The target was a HEPN domain-containing protein from Alphaproteobacteria.

Target sequence: MVAVADEYRLSASLLLRNGRPREPRSRAPFRMVAIHAVELYLNAFLLHSGHAAGQVRGLQHNLAARADLACEFGLSLRKRTREHLHAMARSREFLITRYVPSGTSLSEINRLQATLAEVAQKVSAAI

Starting antibody Fv, numbered sequentially along each chain: VH: QVQLVESGGGLIQPGGSLRLSCAASGFTFSRYAMSWVRQAPGKGLEWVSVIGGGDHSRYADSVKGRFTISRDNSKNTLYLQMNSLRAEDTAVYYCARYPRRRFLFAYWGQGTLVTVSS VL: QSALTQPPSASGSPGQSVTISCTGTSSIDLGWSDVSWYQQHPGKAPKLMIYEDDDRSSGVPDRFSGSKSGNTASLTVSGLQAEDEADYYCSSKWDKDRFQVFGGGTKLTVL

Structure prediction before any mutation:
């Protein structure tokens, strides 16, 4: 699971570099891939912590529920990261990035980069 | 209000077993992770174990294989089964509620003393 | 050995300020985690004072403050009072092998 998440994270880096500063929609592929990488890292942590695959799948795309459960079992996410994951879940950003053009409800690029970096590092270290 | 009351501590010989209980009230027990934290006399705090609402558990290396954390949500009770006790397990054992979103222990029991001695 | 390093003792006179440090080790970088501080009087359970680096728990006087810079967190007690004499523990939630880690504790003496 972590190896697949790593591939999505590396791809997100490439997609970010290919974005164009004056074209906000050129960042949409980065956003989609980065959010999915975060989900895959959280899934990997939950499975490592002994949660059944059915329970993990039952969370669907709810990043807040995934993060809350991971934190219960020792994934130490900073307050700003937890708040960001909750904000993305409330706004349903995973749907917006797949089916709707860029809008004001999307995360800042730097915030999403920071959240992905933190989750990646901490999940990789804990497994 | 939130209340956690530990019991089951006492004097035991090395190699013996004890079962600690923590009676919880004032909150929806099944919605919280619960933890045991211990403190040897004159020493600092040491995390022992945690159990989530789904019965998923983790242990400190010093107790893995000897201690078992469990819960009974119908009785609002947390348990710690301690087997193969050693002198270094002598401590006050605290029950603590672990919030889902934060890494903090705002609610602690009074503690129960376990003494492992010949 | 504790994963978080605290001085074993600290002291101050009534009315002064004392700062207790908490530094991460190679297994924990406090720049990547939230820090909590607990006060413990003899024979009592620990009491949460500060959480999420700098937020005071309910009922904690504002003369207790937390801060963090890089890999070092600090608890500052200003306007020191006799009742502040206690043991103080920092805590963080990230360690590869442990769900929660505590510092070794600092005994604060009010002179």
């Amino acid at each position: 699971m972590v190896a697949v998440a790593d591939e999505y994270r590396l791809s997100a880096s490439l997609l970010l570099r290919n974005g164009r500063p004056r074209e906000p929609r050129s960042r949409a592929p980065f956003r989609m891939v980065a959010i999915h990488a975060v989900e895959l890292y959280l899934n990997a942590f939950l499975l490592h912590s002994g949660h059944a695959a059915g329970q993990v799948r039952g969370l669907q795309h709810n990043l807040a529920a995934r993060a809350d459960l991971a934190c219960e079992f020792g994934l130490s996410l900073r307050k700003r990261t937890r708040e960001h994951l909750h904000a993305m879940a409330r706004s349903r950003e995973f749907l917006i990035t797949r089916y709707v053009p860029s809008g004001t409800s999307l995360s800042e690029i730097n915030r999403l980069q920071a959240t992905l970096a933190e989750v990646a590092q901490k999940v990789s270290a804990a497994i | 209000q939130v209340q956690l009351v530990e019991s089951g501590g006492g004097l035991i010989q090395p190699g013996g077993s004890l079962r600690l209980s923590c009676a919880a009230s004032g909150f929806t027990f099944s919605r919280y992770a619960m933890s045991w934290v211990r403190q040897a006399p004159g020493k600092g705090l040491e995390w022992v174990s945690v159990i989530g609402g789904g019965d998923h558990s983790r242990y400190a290396d010093s107790v893995k294989g000897r201690f078992t954390i469990s819960r009974d949500n119908s009785k609002n009770t947390l348990y710690l089964q301690m087997n193969s006790l050693r002198a270094e397990d002598t401590a006050v054992y605290y029950c603590a509620r672990y919030p889902r979103r934060r890494f903090l222990f705002a609610y602690w029991g009074q503690g129960t003393l376990v003494t492992v001695s010949s | 050995q504790s994963a978080l390093t605290q001085p074993p003792s600290a002291s101050g006179s009534p009315g002064q300020s004392v700062t207790i440090s908490c530094t991460g080790t190679s297994s924990i970088d406090l720049g990547w985690s939230d820090v909590s501080w607990y006060q413990q009087h003899p024979g009592k359970a620990p009491k949460l004072m500060i959480y999420e680096d700098d937020d005071r728990s309910s009922g904690v006087p504002d003369r207790f403050s937390g801060s963090k810079s890089g890999n070092t967190a600090s608890l500052t007690v200003s306007g020191l009072q006799a009742e502040d004499e206690a043991d103080y523990y920092c805590s963080s939630k990230w360690d590869k092998d442990r769900f929660q880690v505590f510092g070794g504790g600092t005994k604060l003496t009010v002179l």

Every structure and binding effect described here was predicted by computation rather than measured.

The first step combined heavy-chain Val50Pro with light-chain Ser33Pro and Lys96Glu, and the variant was predicted to bind less tightly than the parent, the best design so far. Val50 had made no steady contact, Ser33 had grazed target Ser76, Arg78 and Lys122, and Lys96 had grazed target Ala125. The variant could not be placed reliably on the target. Prolines restrict the backbone and may have distorted the loops, but no single mutation could be blamed.

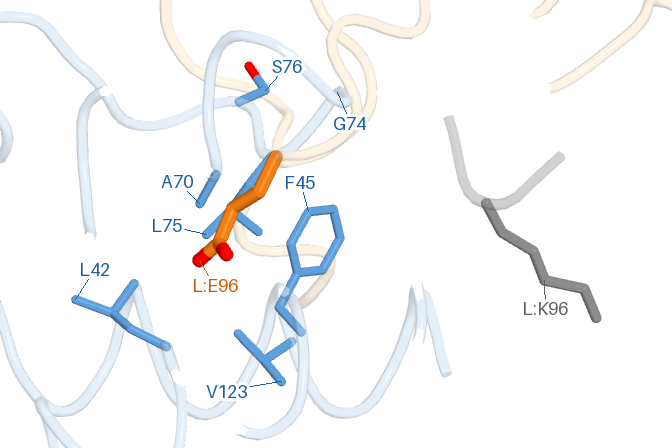
Light-chain Lys96Glu overlaid on the parent's pose, with target residues including Gly74, Leu75 and Ser76 (old side chain gray, new orange, target blue). The close-ups each come from a single predicted structure, whose polar contacts are dashed; the text goes by what most predictions agree on, which may be fewer bonds.

Heavy-chain Phe103Leu with light-chain Glu52Gln and Trp94Tyr was computed to be affinity-lowering. Phe103 had rested on target Gly74, Leu75 and Ser76, Glu52 had formed salt bridges with target Lys79 and Arg82, and Trp94 had covered target Ser76, Lys122 and Ala125. No dependable pose emerged, perhaps because a charge and some aromatic surface were removed together.

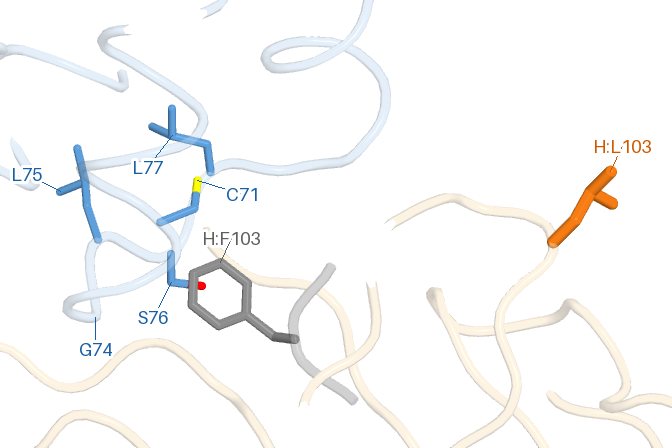
Heavy-chain Phe103Leu overlaid on the parent's pose, beside target Gly74, Leu75 and Ser76.

Heavy-chain Tyr98Val with light-chain Gly31Leu and Glu52Leu probably left the antibody binding less tightly, according to the prediction. Tyr98 had lacked a steady contact and Gly31 had only brushed target Arg78. Losing the Glu52 charge opposite target Lys79 and Arg82 was one plausible cause, though the variant's placement was too uncertain to tell.

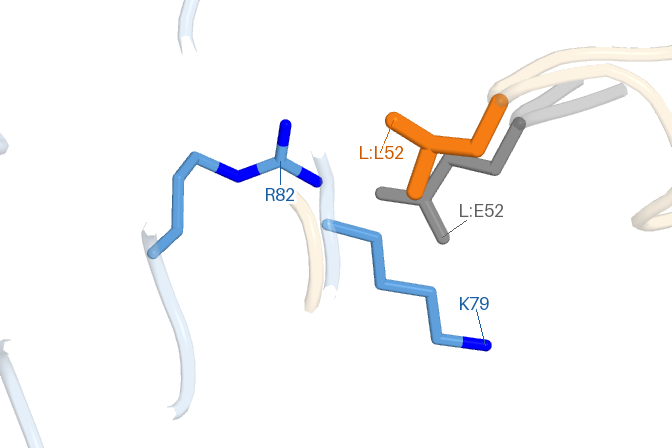
Light-chain Glu52Leu overlaid on the parent's pose, with target Lys79 and Arg82.

Next came light-chain Asp34Tyr, and the predicted call was reduced binding. Asp34 had lain against target Arg78, hydrogen-bonded to the Lys79 backbone and formed a salt bridge with Arg82. A bulky neutral ring presumably suited this basic patch poorly, and no clear binding pose was found.

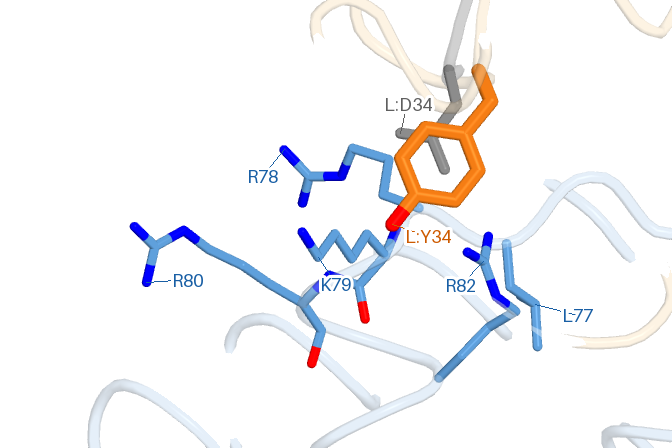
Light-chain Asp34Tyr overlaid on the parent's pose, near target Arg78, Lys79 and Arg82.

Heavy-chain Tyr98Trp made the antibody bind worse in the model. This CDR-H3 tyrosine had no steady target contact and the variant had no trustworthy pose, so contacts did not explain the result.

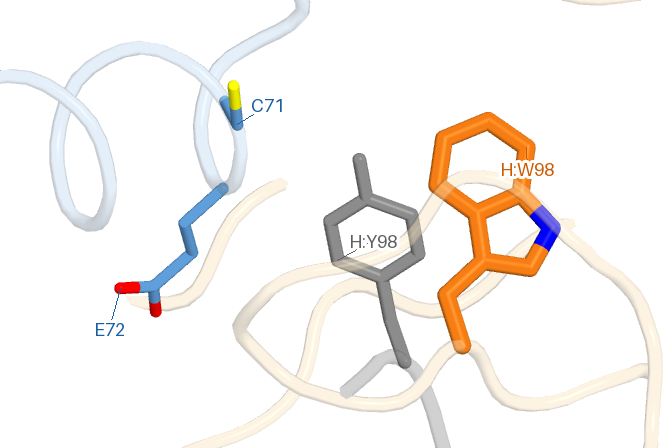
Heavy-chain Tyr98Trp, with target Cys71 and Glu72.

Light-chain Gly31Ala was, by prediction, a probable wash. Alanine brushed target Arg78 just as glycine had, so this spot in CDR-L1 seemed to accept a methyl group without profiting from it. The parent was kept.

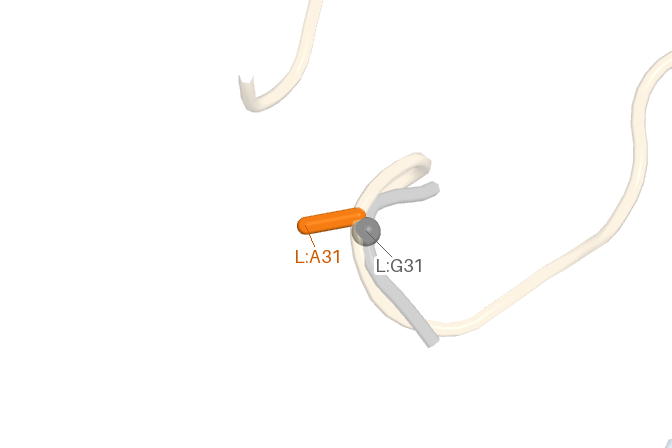
Light-chain Gly31Ala, with no target residue near enough to draw.

The light-chain Lys96Ile variant was expected to bind less tightly than the parent. Lys96, in CDR-L3, had only skimmed target Ala125, yet the variant could not be positioned with confidence. So faint a contact offered little explanation.

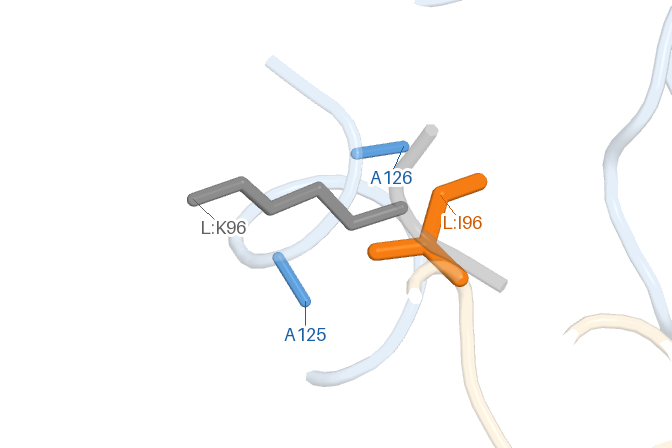
Light-chain Lys96Ile, with target Ala125 and Ala126.

Heavy-chain Phe103Tyr was modelled as affinity-lowering. Phenylalanine had lain along target Gly74, Leu75 and Ser76, and adding a hydroxyl left no convincing pose. Together with the earlier leucine variant, which carried other mutations, this suggested a close fit for a nonpolar ring.

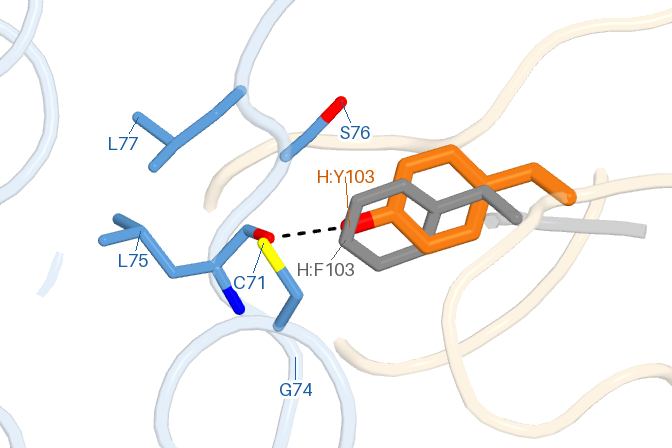
Heavy-chain Phe103Tyr, with target Cys71 and Gly74 through Leu77.

Heavy-chain Tyr98Phe probably left binding weaker, the model indicated. Again there was neither an old contact nor a reliable new pose to inspect. Since tryptophan and phenylalanine had each fared worse alone, and valine in combination, the tyrosine may have supported the shape of CDR-H3.

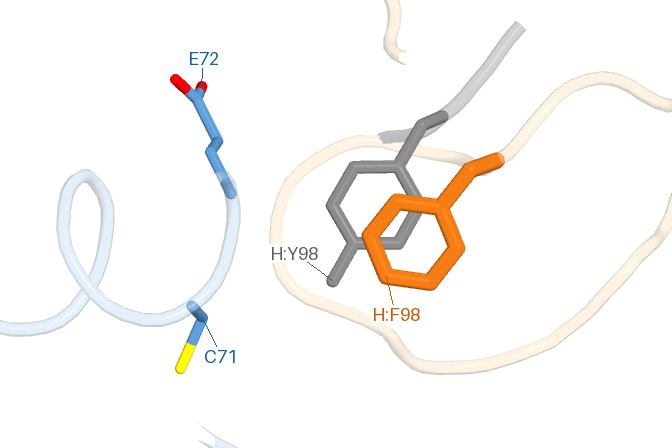
Heavy-chain Tyr98Phe, with target Cys71 and Glu72.

For light-chain Asp34Glu, the prediction was reduced binding. The charge survived, but a well-defined pose did not. With tyrosine also disfavored, the site by target Arg78, Lys79 and Arg82 appeared to need the short reach of aspartate. The starting design was still the parent.

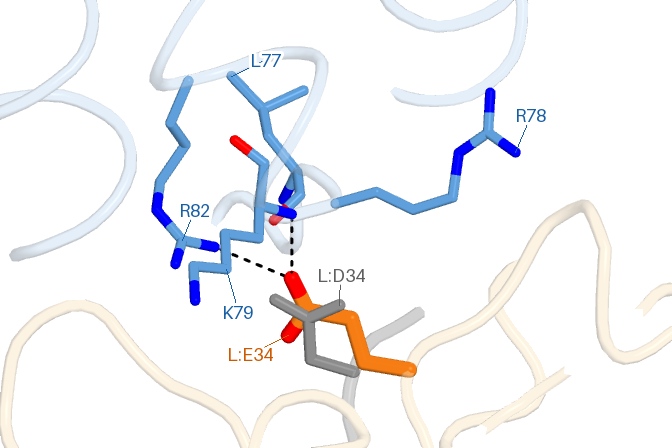
Light-chain Asp34Glu, with target Leu77, Arg78, Lys79 and Arg82.

Heavy-chain Gly53Leu was predicted to make the antibody bind far better, and this variant became the parent. Glycine in CDR-H2 had made no steady contact, whereas leucine settled against target Glu72 and Phe73, probably burying surface that had gone unused. Heavy-chain Arg101 also gained packing and a salt bridge with target Glu72. In exchange, light-chain Glu52 lost its salt bridge to target Lys79, and light-chain Phe99 lost its contact with target Gly74.

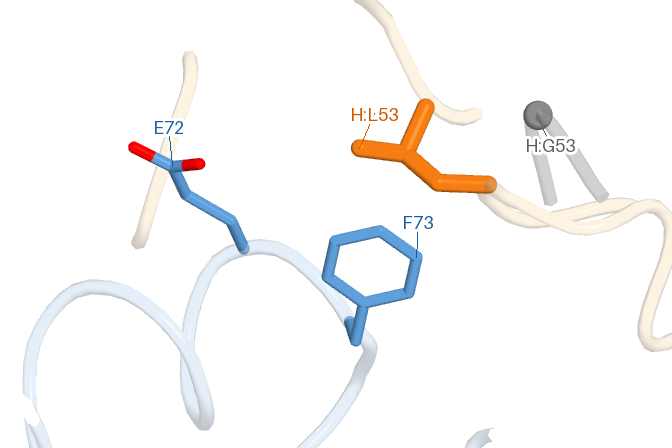
Heavy-chain Gly53Leu by target Glu72 and Phe73, with the old binder overlaid on the new pose.

Heavy-chain Arg101Gly was computed to be a probable improvement and was carried forward. The CDR-H3 arginine had packed against target Asp68 and Glu72 and formed salt bridges with both, while glycine merely grazed target Cys71 and Glu72. The contacts did not explain the gain. Possibly the bridges had not repaid the cost of ordering and desolvating a long charged side chain.

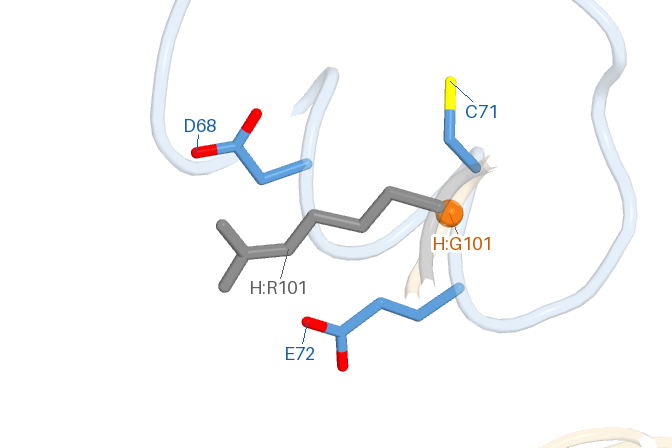
Heavy-chain Arg101Gly, with target Asp68, Cys71 and Glu72.

The variant with heavy-chain Leu53Asn and Gly54Thr plus light-chain Lys93Phe was predicted to bind far less tightly than the parent. Leu53 had covered target Glu72 and Phe73, Gly54 had brushed Phe73, and Lys93 had lain on target Ser76 while hydrogen-bonding to the Gly74 backbone. No credible pose remained. Replacing the helpful leucine with a polar residue was a likely contributor, though it was not tested alone.

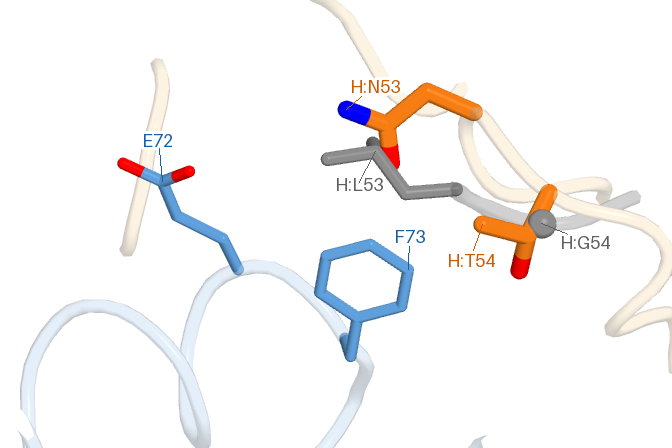
Heavy-chain Leu53Asn and Gly54Thr overlaid on the parent's pose, with target Glu72 and Phe73.

Heavy-chain Gly52Tyr and His56Ile with light-chain Lys93Tyr were modelled as affinity-enhancing, and all three entered the parent. Tyr52 reached target Phe73 and Gly74, where glycine had made no steady contact. Ile56 pressed against target Ser49 and Phe73, whereas histidine had only skimmed Ser49. Tyr93 kept the contact with target Ser76 but gave up the hydrogen bond to Gly74. Fuller burial of Phe73 plausibly helped, but the credit belonged to the set.

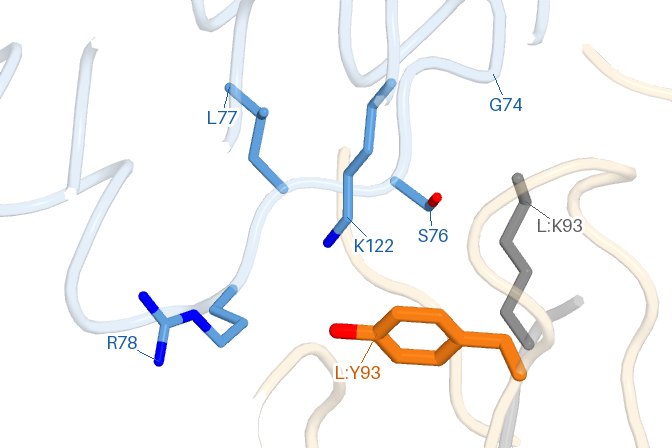
Light-chain Lys93Tyr, with target Gly74, Ser76, Leu77, Arg78 and Lys122.

Heavy-chain Gly54Leu probably loosened binding, by the model's estimate, and was dropped. Leucine sat against target Phe73, which glycine had scarcely reached. However, heavy-chain Leu53 lost its packing with target Glu72, and heavy-chain Ile56 lost its packing with Phe73. Another large side chain seemed to crowd CDR-H2.

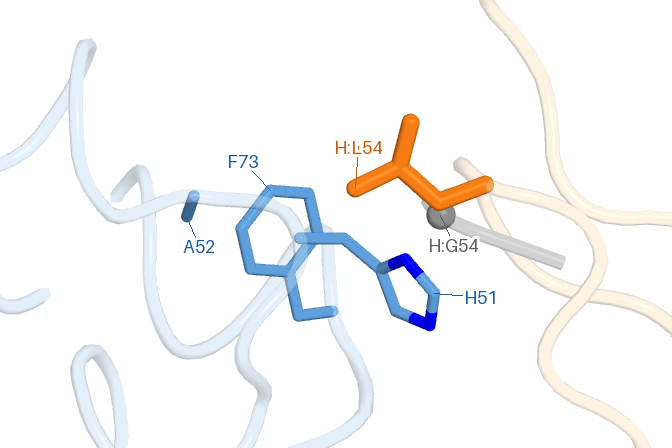
Heavy-chain Gly54Leu, with target His51, Ala52 and Phe73.

For heavy-chain Ala106Glu, the predicted call was essentially no change in binding. Neither residue at this CDR-H3 position held a steady target contact, so the added charge apparently found no partner. The parent kept its alanine.

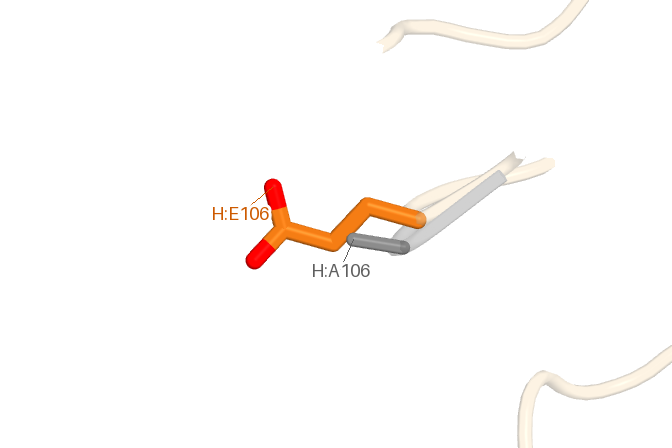
Heavy-chain Ala106Glu, with no target residue near enough to draw.

Light-chain Asp29Gly, Ser33Glu and Lys96His together made the antibody bind worse in the prediction and were not kept. Position 29 had no steady contact either way. Glu33 formed a salt bridge with target Lys122, where serine had only brushed target Arg78, but His96 hardly reached target Ala125, against which Lys96 packed in this parent.

Elsewhere, light-chain Asp34 regained a salt bridge with target Arg82, and light-chain Tyr93 gained a hydrogen bond to the target Gly74 backbone. Heavy-chain Ile56 lost its packing with target Phe73, as did light-chain Arg98 with Gly74. The new polar contacts apparently did not make up for the lost packing.

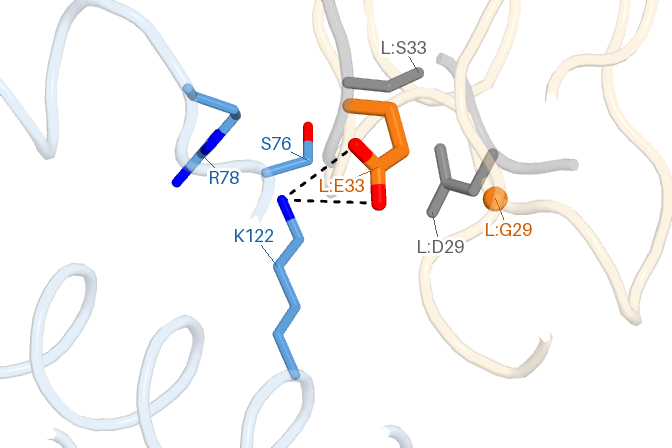
Light-chain Ser33Glu and Asp29Gly, with target Ser76, Arg78 and Lys122.

The best design carried heavy-chain Gly52Tyr, Gly53Leu, His56Ile and Arg101Gly with light-chain Lys93Tyr. It was predicted to bind far better than the starting antibody, with a confidently modelled interface.

Its sequence: VH: QVQLVESGGGLIQPGGSLRLSCAASGFTFSRYAMSWVRQAPGKGLEWVSVIYLGDISRYADSVKGRFTISRDNSKNTLYLQMNSLRAEDTAVYYCARYPRGRFLFAYWGQGTLVTVSS VL: QSALTQPPSASGSPGQSVTISCTGTSSIDLGWSDVSWYQQHPGKAPKLMIYEDDDRSSGVPDRFSGSKSGNTASLTVSGLQAEDEADYYCSSYWDKDRFQVFGGGTKLTVL

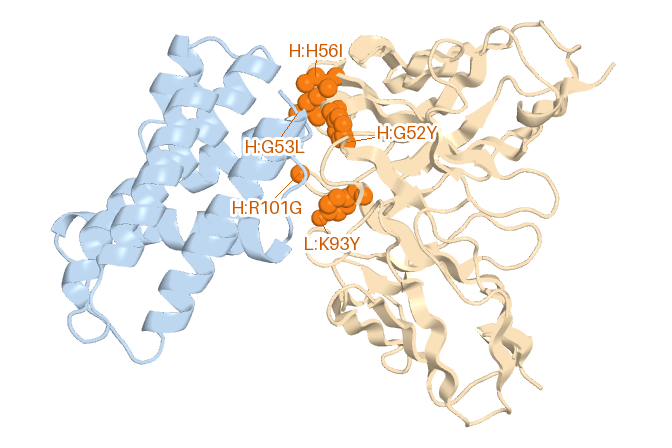
The whole final complex, with the target pale blue, the binder pale orange and side chains that differ from the start as orange spheres.

Overall, the predictions favored hydrophobic cover around target Phe73, supplied by heavy-chain Leu53 together with Tyr52 and Ile56. Along target Gly74 to Ser76 they favored the plain aromatic ring of heavy-chain Phe103, accompanied by light-chain Tyr93 and Arg98. The target's basic patch of Arg78, Lys79 and Arg82 was met by light-chain acids: a short Asp34, plus Glu52 and Asp55. Light-chain Trp32, Asp95 and Lys96 held the target helix from Ala117 to Ala125, and heavy-chain Arg100 paired with target Glu72, while glycine was preferred to arginine at heavy-chain position 101.

The predictions argued against a bulky residue at heavy-chain position 54 and against replacing heavy-chain Tyr98 or Phe103, or light-chain Asp34 or Lys96. On this target, uncrowded packing was a better guide to predicted affinity than extra salt bridges.